Fitting a nanobody to an acyl carrier protein

The target, an acyl carrier protein from Actinomycetes, poses a mixed chemical problem. Its helices display greasy methionine, leucine and valine side chains right beside charged ones, so a binder must cover the former without stranding the latter away from water. Every structure and every effect on binding described here is computed, not measured.

The target sequence is: MPVQEQDISRIWADIIGIPEADIHTNFFDLGGHSLQLMEVVARLNEQLGIDVDVLALMEYPTVAEFTSHWNERDQA

The starting binder, a nanobody, is: QVQLVESGGGLVQAGGSLRLSCAASGYGFRVLVMGWFRQAPGKEREGVAAMDWVSGRPLYADSVKGRFTISRDKGKNTVYLQMDSLKPEDTATYYCAAIVLFRSGRSTLQWGQGTQVTVSS

Modelled complex:
């Protein structure tokens, strides 16, 4: 299932506690930490109906990178 | 297949201590991270502490630093949370969480059922 960058960005911003999560900034550079990353995974699974591979999220750690990676996997 | 089994919750007076345990059981997986989350009534679930399973490096939410200690028994796939100097605002359902890697190569977040911690004044 394709996902939208703005949906992911909103989830990141809410969990990190910032007004906006720039889609080209690394999750950890936005102020996120590993505990919040686990919460991101939980919320992505629950709210967007996706089944996040956690290692892929760590390998593609910006909203833009993760979204592109996720959406391209569905085209195979 | 993995199950997270929690224990150690209860009722305690402010200033007291509790120790939570959570064991990951099953087969066909490796633990990458284990940790603890909590949710009080009417509030969003929040992270409390987590541990990288290989390095043993802990991470804590600011609200619990200096009071809570996460530890592990790596051989038993068991994580612990020592909660000292407990305050009424620590009252919540505490959930064990783990990132696991299955033999298939997939990594997923797994949750326990939760254990209640109630801190009275």
């Amino acid at each position: 299932m394709p996902v939208q960058e703005q949906d992911i960005s909103r989830i990141w911003a809410d969990i990190i506690g910032i007004p906006e999560a720039d889609i080209h900034t690394n999750f950890f550079d936005l102020g996120g930490h590993s505990l919040q990353l686990m919460e991101v995974v939980a919320r992505l699974n629950e709210q967007l109906g996706i089944d996040v591979d956690v290692l892929a999220l760590m390998e593609y750690p910006t909203v833009a990178e993760f979204t592109s990676h996720w959406n391209e996997r569905d085209q195979a | 297949q993995v199950q997270l089994v929690e224990s150690g919750g209860g009722l305690v007076q402010a200033g007291g201590s509790l120790r939570l345990s959570c064991a990951a059981s099953g087969y066909g997986f490796r633990v990458l991270v284990m940790g603890w989350f909590r949710q009080a009534p009417g509030k969003e679930r929040e992270g409390v502490a987590a541990m990288d399973w290989v390095s043993g490096r802990p991470l804590y939410a600011d609200s619990v630093k200096g009071r809570f200690t996460i530890s592990r028994d790596k051989g038993k796939n068991t994580v612990y949370l020592q909660m000292d100097s407990l305050k009424p605002e620590d009252t919540a359902t505490y959930y064990c969480a783990a990132i696991v890697l299955f033999r298939s190569g997939r990594s997923t977040l797994q949750w326990g059922q939760g254990t209640q911690v109630t801190v009275s004044s």

Numbering runs sequentially along each chain, without an antibody scheme. The site comprises a helical stretch of the target from S34 to E46, the loop residues H33 and D51 to D53, and the helical V54 and L55. Each mutant is made from the incumbent, the best design so far, and compared with it.

Binder V33, in CDR1, rests against target M38. Would V33I outcompete the starting design? Yes, the prediction is that it would, and it becomes the incumbent. I33 keeps M38 and also reaches target S34, so the extra methylene probably fills spare room. The gain comes even though binder F37 leaves target L35 and binder S107 loses hydrogen bonds to target D53 and the V54 backbone.

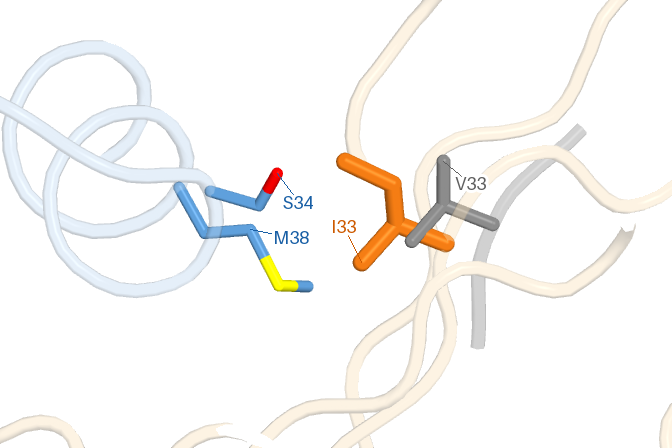
V33I beside target S34 and M38, with the old side chain gray, the new one orange and target residues blue. Here and below, any dashes link polar atoms that lie close in one sampled model; the discussion ignores those that don't recur across predictions.

Binder S107, in CDR3, pairs its backbone with that of target V54 and lies against L55. Is S107R worse at binding than the incumbent? Yes, it is predicted to be far worse, and it is dropped. No reliable bound arrangement emerges. Arginine might seem a match for the nearby target aspartates, but two backbones this close probably leave no room for it.

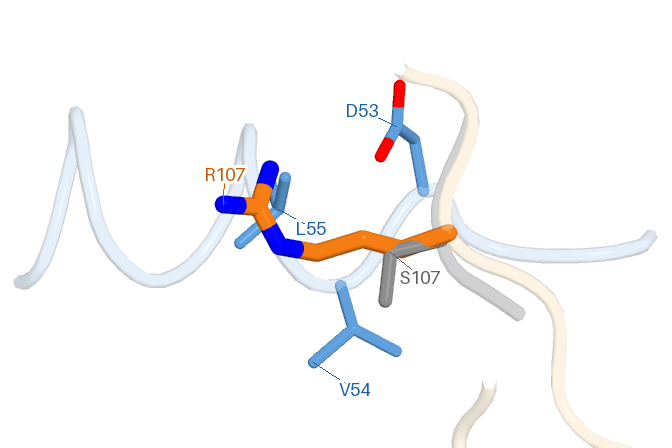
S107R laid onto the earlier design's pose, with target D53, V54 and L55.

Does S107Y, at that same serine beside target V54 and L55, bind more tightly or more loosely? Much more loosely, by prediction, so serine stays. The model cannot place this mutant with any certainty. That an uncharged ring fares like arginine suggests that the trouble is bulk.

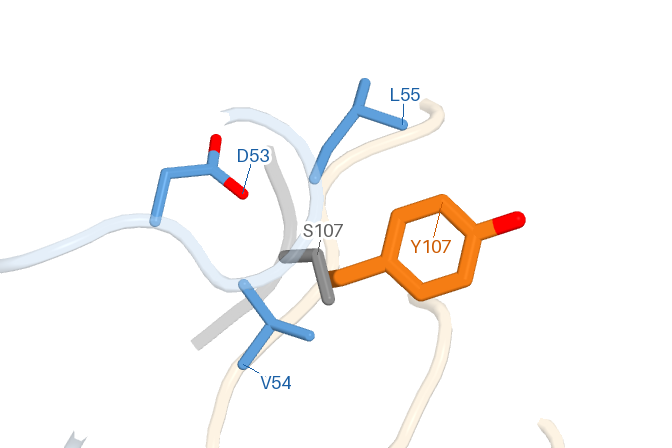
S107Y with target D53, V54 and L55.

Binder G105, also in CDR3, only grazes target L55. Is G105M an improvement or a regression? It is a predicted improvement and is carried forward. M105 itself just brushes target D53 and L55, while binder S107 now nestles against V54. Such light contact hardly explains the gain, though methionine may help to seat the loop.

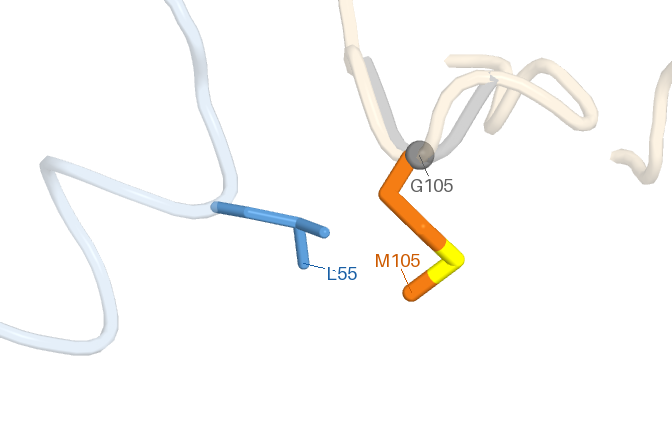
G105M next to target L55.

Binder R106 forms a salt bridge with target D51 and a hydrogen bond to its backbone. Should R106K be prioritized? There is no particular reason to, since predicted binding is about the same, and arginine stays. K106 makes only glancing contact with target D51 and D53. Arginine's bonds apparently add little, perhaps because water competes for them, or because a positive charge nearby is enough.

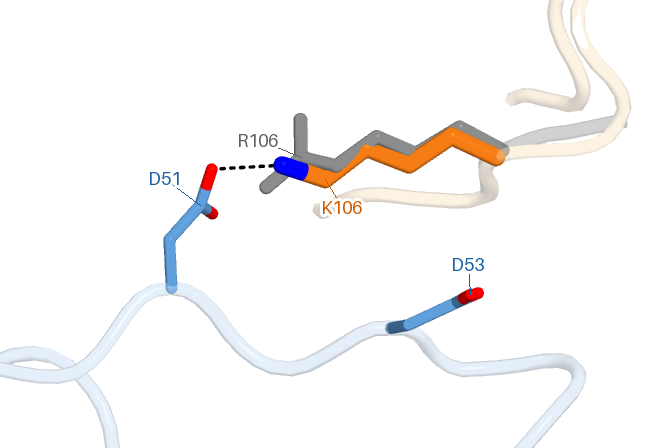
R106K with target D51 and D53.

In the incumbent, binder S107 makes backbone hydrogen bonds with target D53 and V54 and sits against V54 and L55. Does S107I leave binding intact? No, predicted binding is severely impaired, and the mutant is set aside without a convincing model of its complex. Isoleucine matches its greasy neighbours chemically, but its branched side chain probably holds the backbones apart.

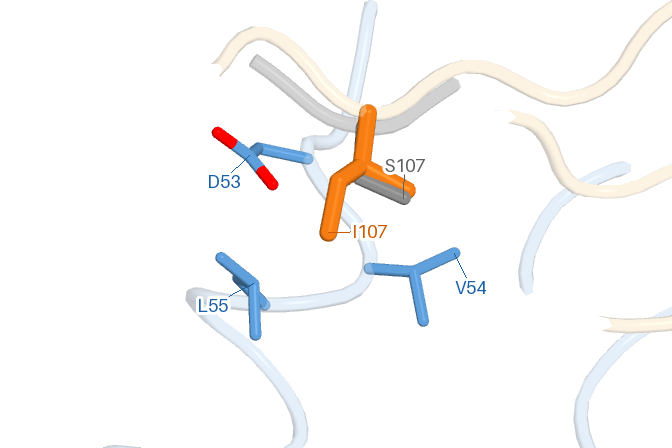
S107I with target D53, V54 and L55.

Binder I99, in CDR3, touches both target M38 and V54. Would I99L outcompete the incumbent? No, it is expected to lose by a wide margin, and isoleucine stays. The mutant finds no dependable way to dock. Leucine is the same size but branches one carbon further out, so shape appears to matter here, either for the fit against the target or for the loop's own conformation.

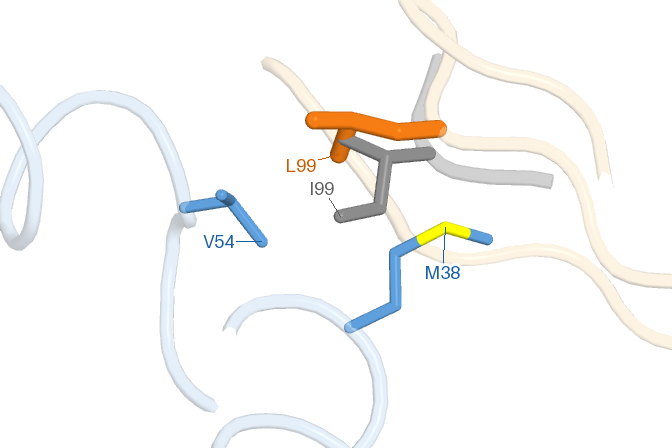
I99L with target M38 and V54.

Binder G35, in CDR1, makes only faint contact with target M38. Is G35S worse at binding? Yes, far worse in the prediction, so glycine is kept. The mutant has no well-defined placement on the target. Glycine may supply the hollow that accommodates M38, which even serine would crowd.

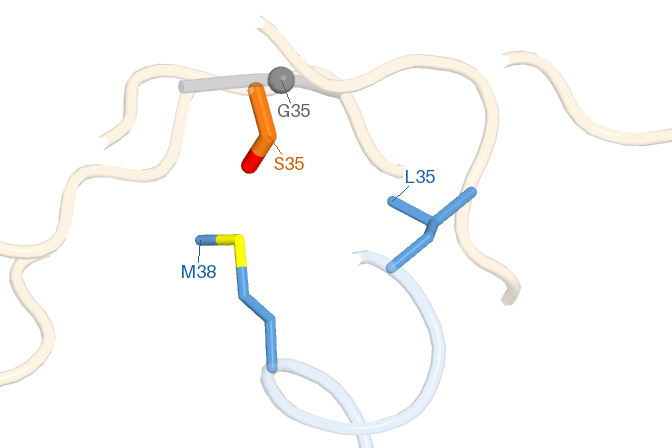
G35S with target L35 and M38.

Binder M105 lightly brushes target D53 and L55. Does M105S bind more tightly or more loosely? More loosely, as modelled, and methionine remains. S105 only grazes L55, and two of its binder neighbours lose contacts, L101 with target L55 and S107 with V54. As methionine beats both glycine and serine, a long nonpolar side chain probably helps organize this part of CDR3.

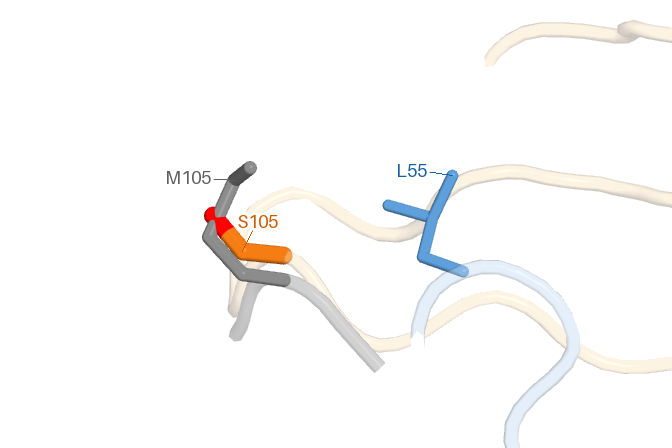
M105S next to target L55.

Binder V31, in CDR1, has no consistent contact with the target. Is V31I an improvement or a regression? Neither; it is predicted to perform on par and is not adopted. I31 is equally out of touch, so the added methylene presumably has nothing on the target to cover.

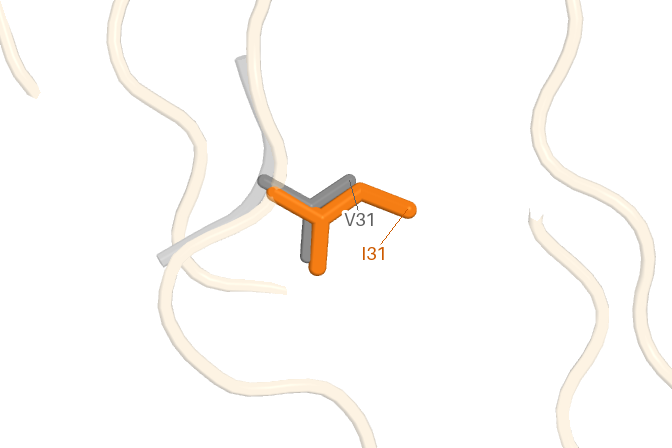
V31I, with no target residue close enough to be drawn.

Binder L109, in CDR3, covers target V41 and A42. Should L109G be prioritized? No, predicted binding falls steeply, and leucine stays. No trustworthy complex forms in the model. Removing the side chain probably uncovers a nonpolar patch on the helix, and it may also slacken the loop.

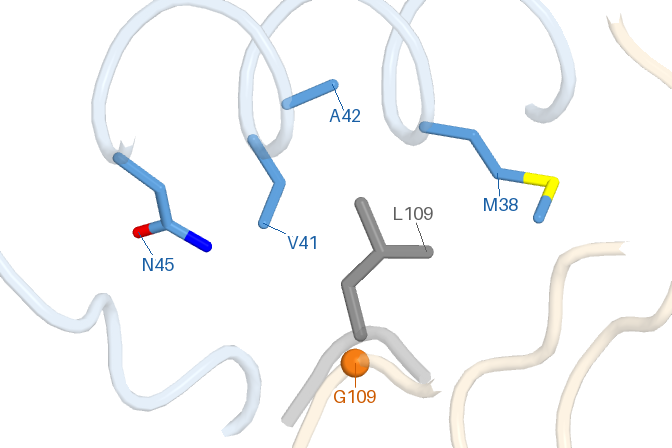
L109G laid onto the earlier design's pose, with target M38, V41, A42 and N45.

Binder I33 lies against target S34 and M38. Does I33Y leave binding intact? No, it is computed to do great damage and is discarded. The mutant's position on the target is left uncertain. A space that welcomes the step from valine to isoleucine is probably too small for an aromatic ring.

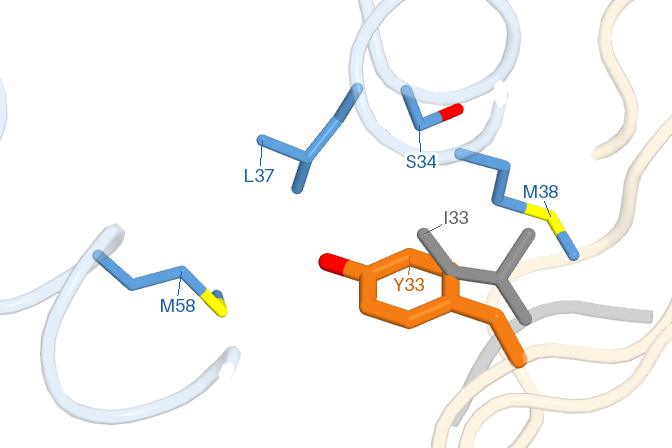
I33Y with target S34, L37, M38 and M58.

Binder S107 still bonds through its backbone to target D53 and V54 and touches V54 and L55. Would S107A outcompete the incumbent? Yes, it is predicted to, and it takes over. A107 keeps both backbone bonds and the L55 contact, though it no longer packs against V54, and binder R106 now leans on target D53. The serine hydroxyl had no steady partner, so a plain methyl probably suits this tight, greasy spot better.

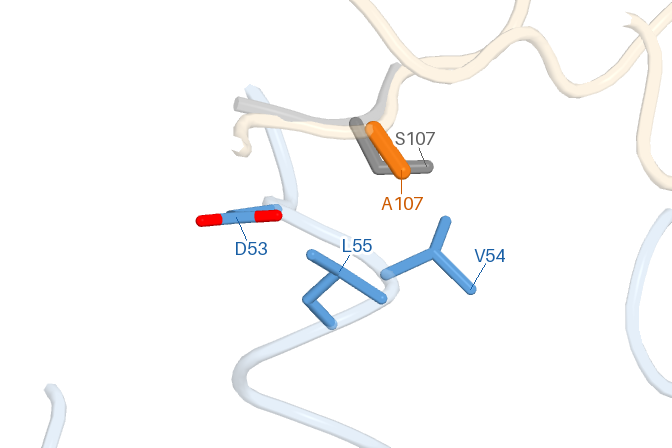
S107A with target D53, V54 and L55.

Is L109F, which replaces the binder leucine over target V41 and A42, worse at binding? Yes, it is predicted to be worse, and leucine is retained. F109 keeps both contacts and adds target M38. Elsewhere binder F37 gains A42 and A107 gains V54, but I33 loses S34. The ring may nudge the binder out of its best seating, so added contact need not mean better fit.

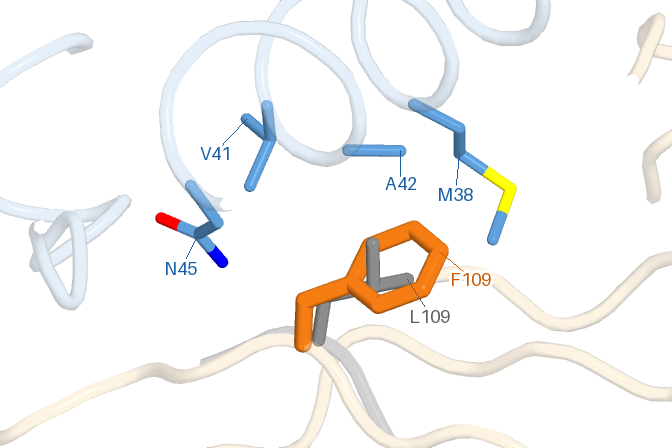
L109F with target M38, V41, A42 and N45.

Binder A107 holds the backbone bonds to target D53 and V54 and touches L55. Does A107V bind more tightly or more loosely? Far more loosely, the prediction says, so alanine stays. The model settles on no credible complex. Just two added methyl groups seem to overfill the space, in line with arginine, tyrosine and isoleucine here.

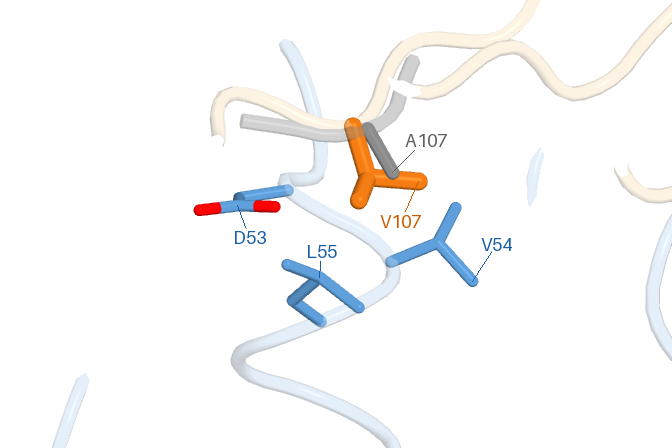
A107V laid onto the earlier design's pose, with target D53, V54 and L55.

Is I33E, at the binder isoleucine touching target S34 and M38, an improvement or a regression? It is a large predicted regression and is not kept. E33 hydrogen-bonds to S34 and still touches M38, while binder F37 gains target L35 and binder E44 forms a salt bridge with target R43. These gains probably cannot repay the cost of partly burying a charge against a methionine, on a target that is already acidic.

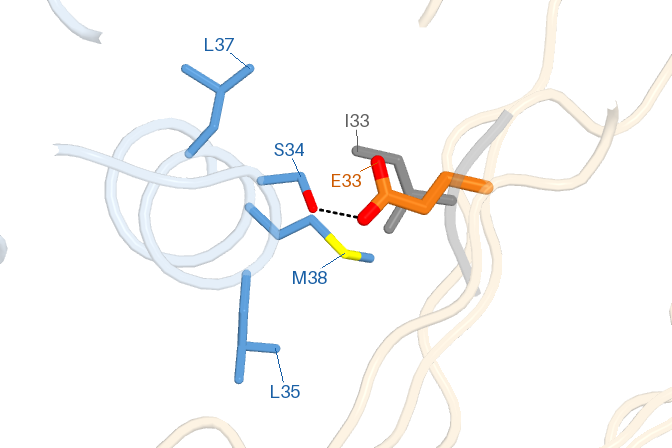
I33E with target S34, L35, L37 and M38.

The best design overall is V33I/G105M/S107A. It is predicted to bind far better than the start, with a confidently modelled interface.

Its sequence is: QVQLVESGGGLVQAGGSLRLSCAASGYGFRVLIMGWFRQAPGKEREGVAAMDWVSGRPLYADSVKGRFTISRDKGKNTVYLQMDSLKPEDTATYYCAAIVLFRSMRATLQWGQGTQVTVSS

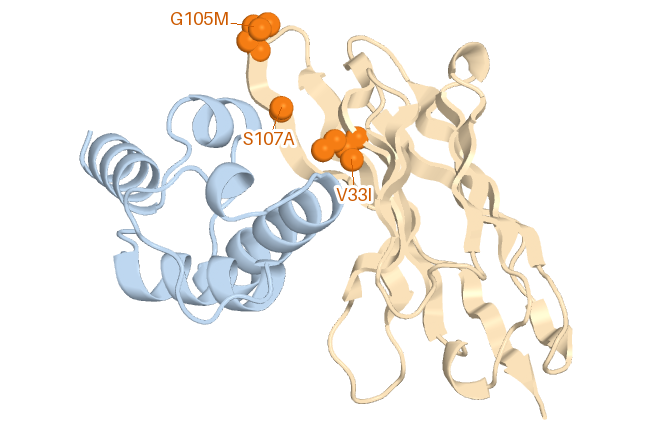
The whole final complex, with the target pale blue, the binder pale orange and the side chains that differ from the start as orange spheres.

What does this target want from a binder? The predictions favor closely fitted nonpolar side chains around target M38, V41, A42, V54 and L55. On the binder, that means isoleucine at 33 and 99, glycine at 35 and leucine at 109. They also favor alanine at 107, small enough to let the backbone bond with target D53 and V54, and methionine at 105, which lies against L55 in the final model.

Binder F37, A50, L59, L101, T108 and W111 add packing, and R45 and the G47 backbone bond with target E46 and E39 respectively, but none of these was varied. Position 106 accepts either arginine or lysine, and 31 either valine or isoleucine.

The predictions argue against anything larger than serine at 107, tyrosine or glutamate at 33, serine at 35 or 105, leucine at 99, and glycine or phenylalanine at 109. At this site, they reward the right size and shape more than extra contacts.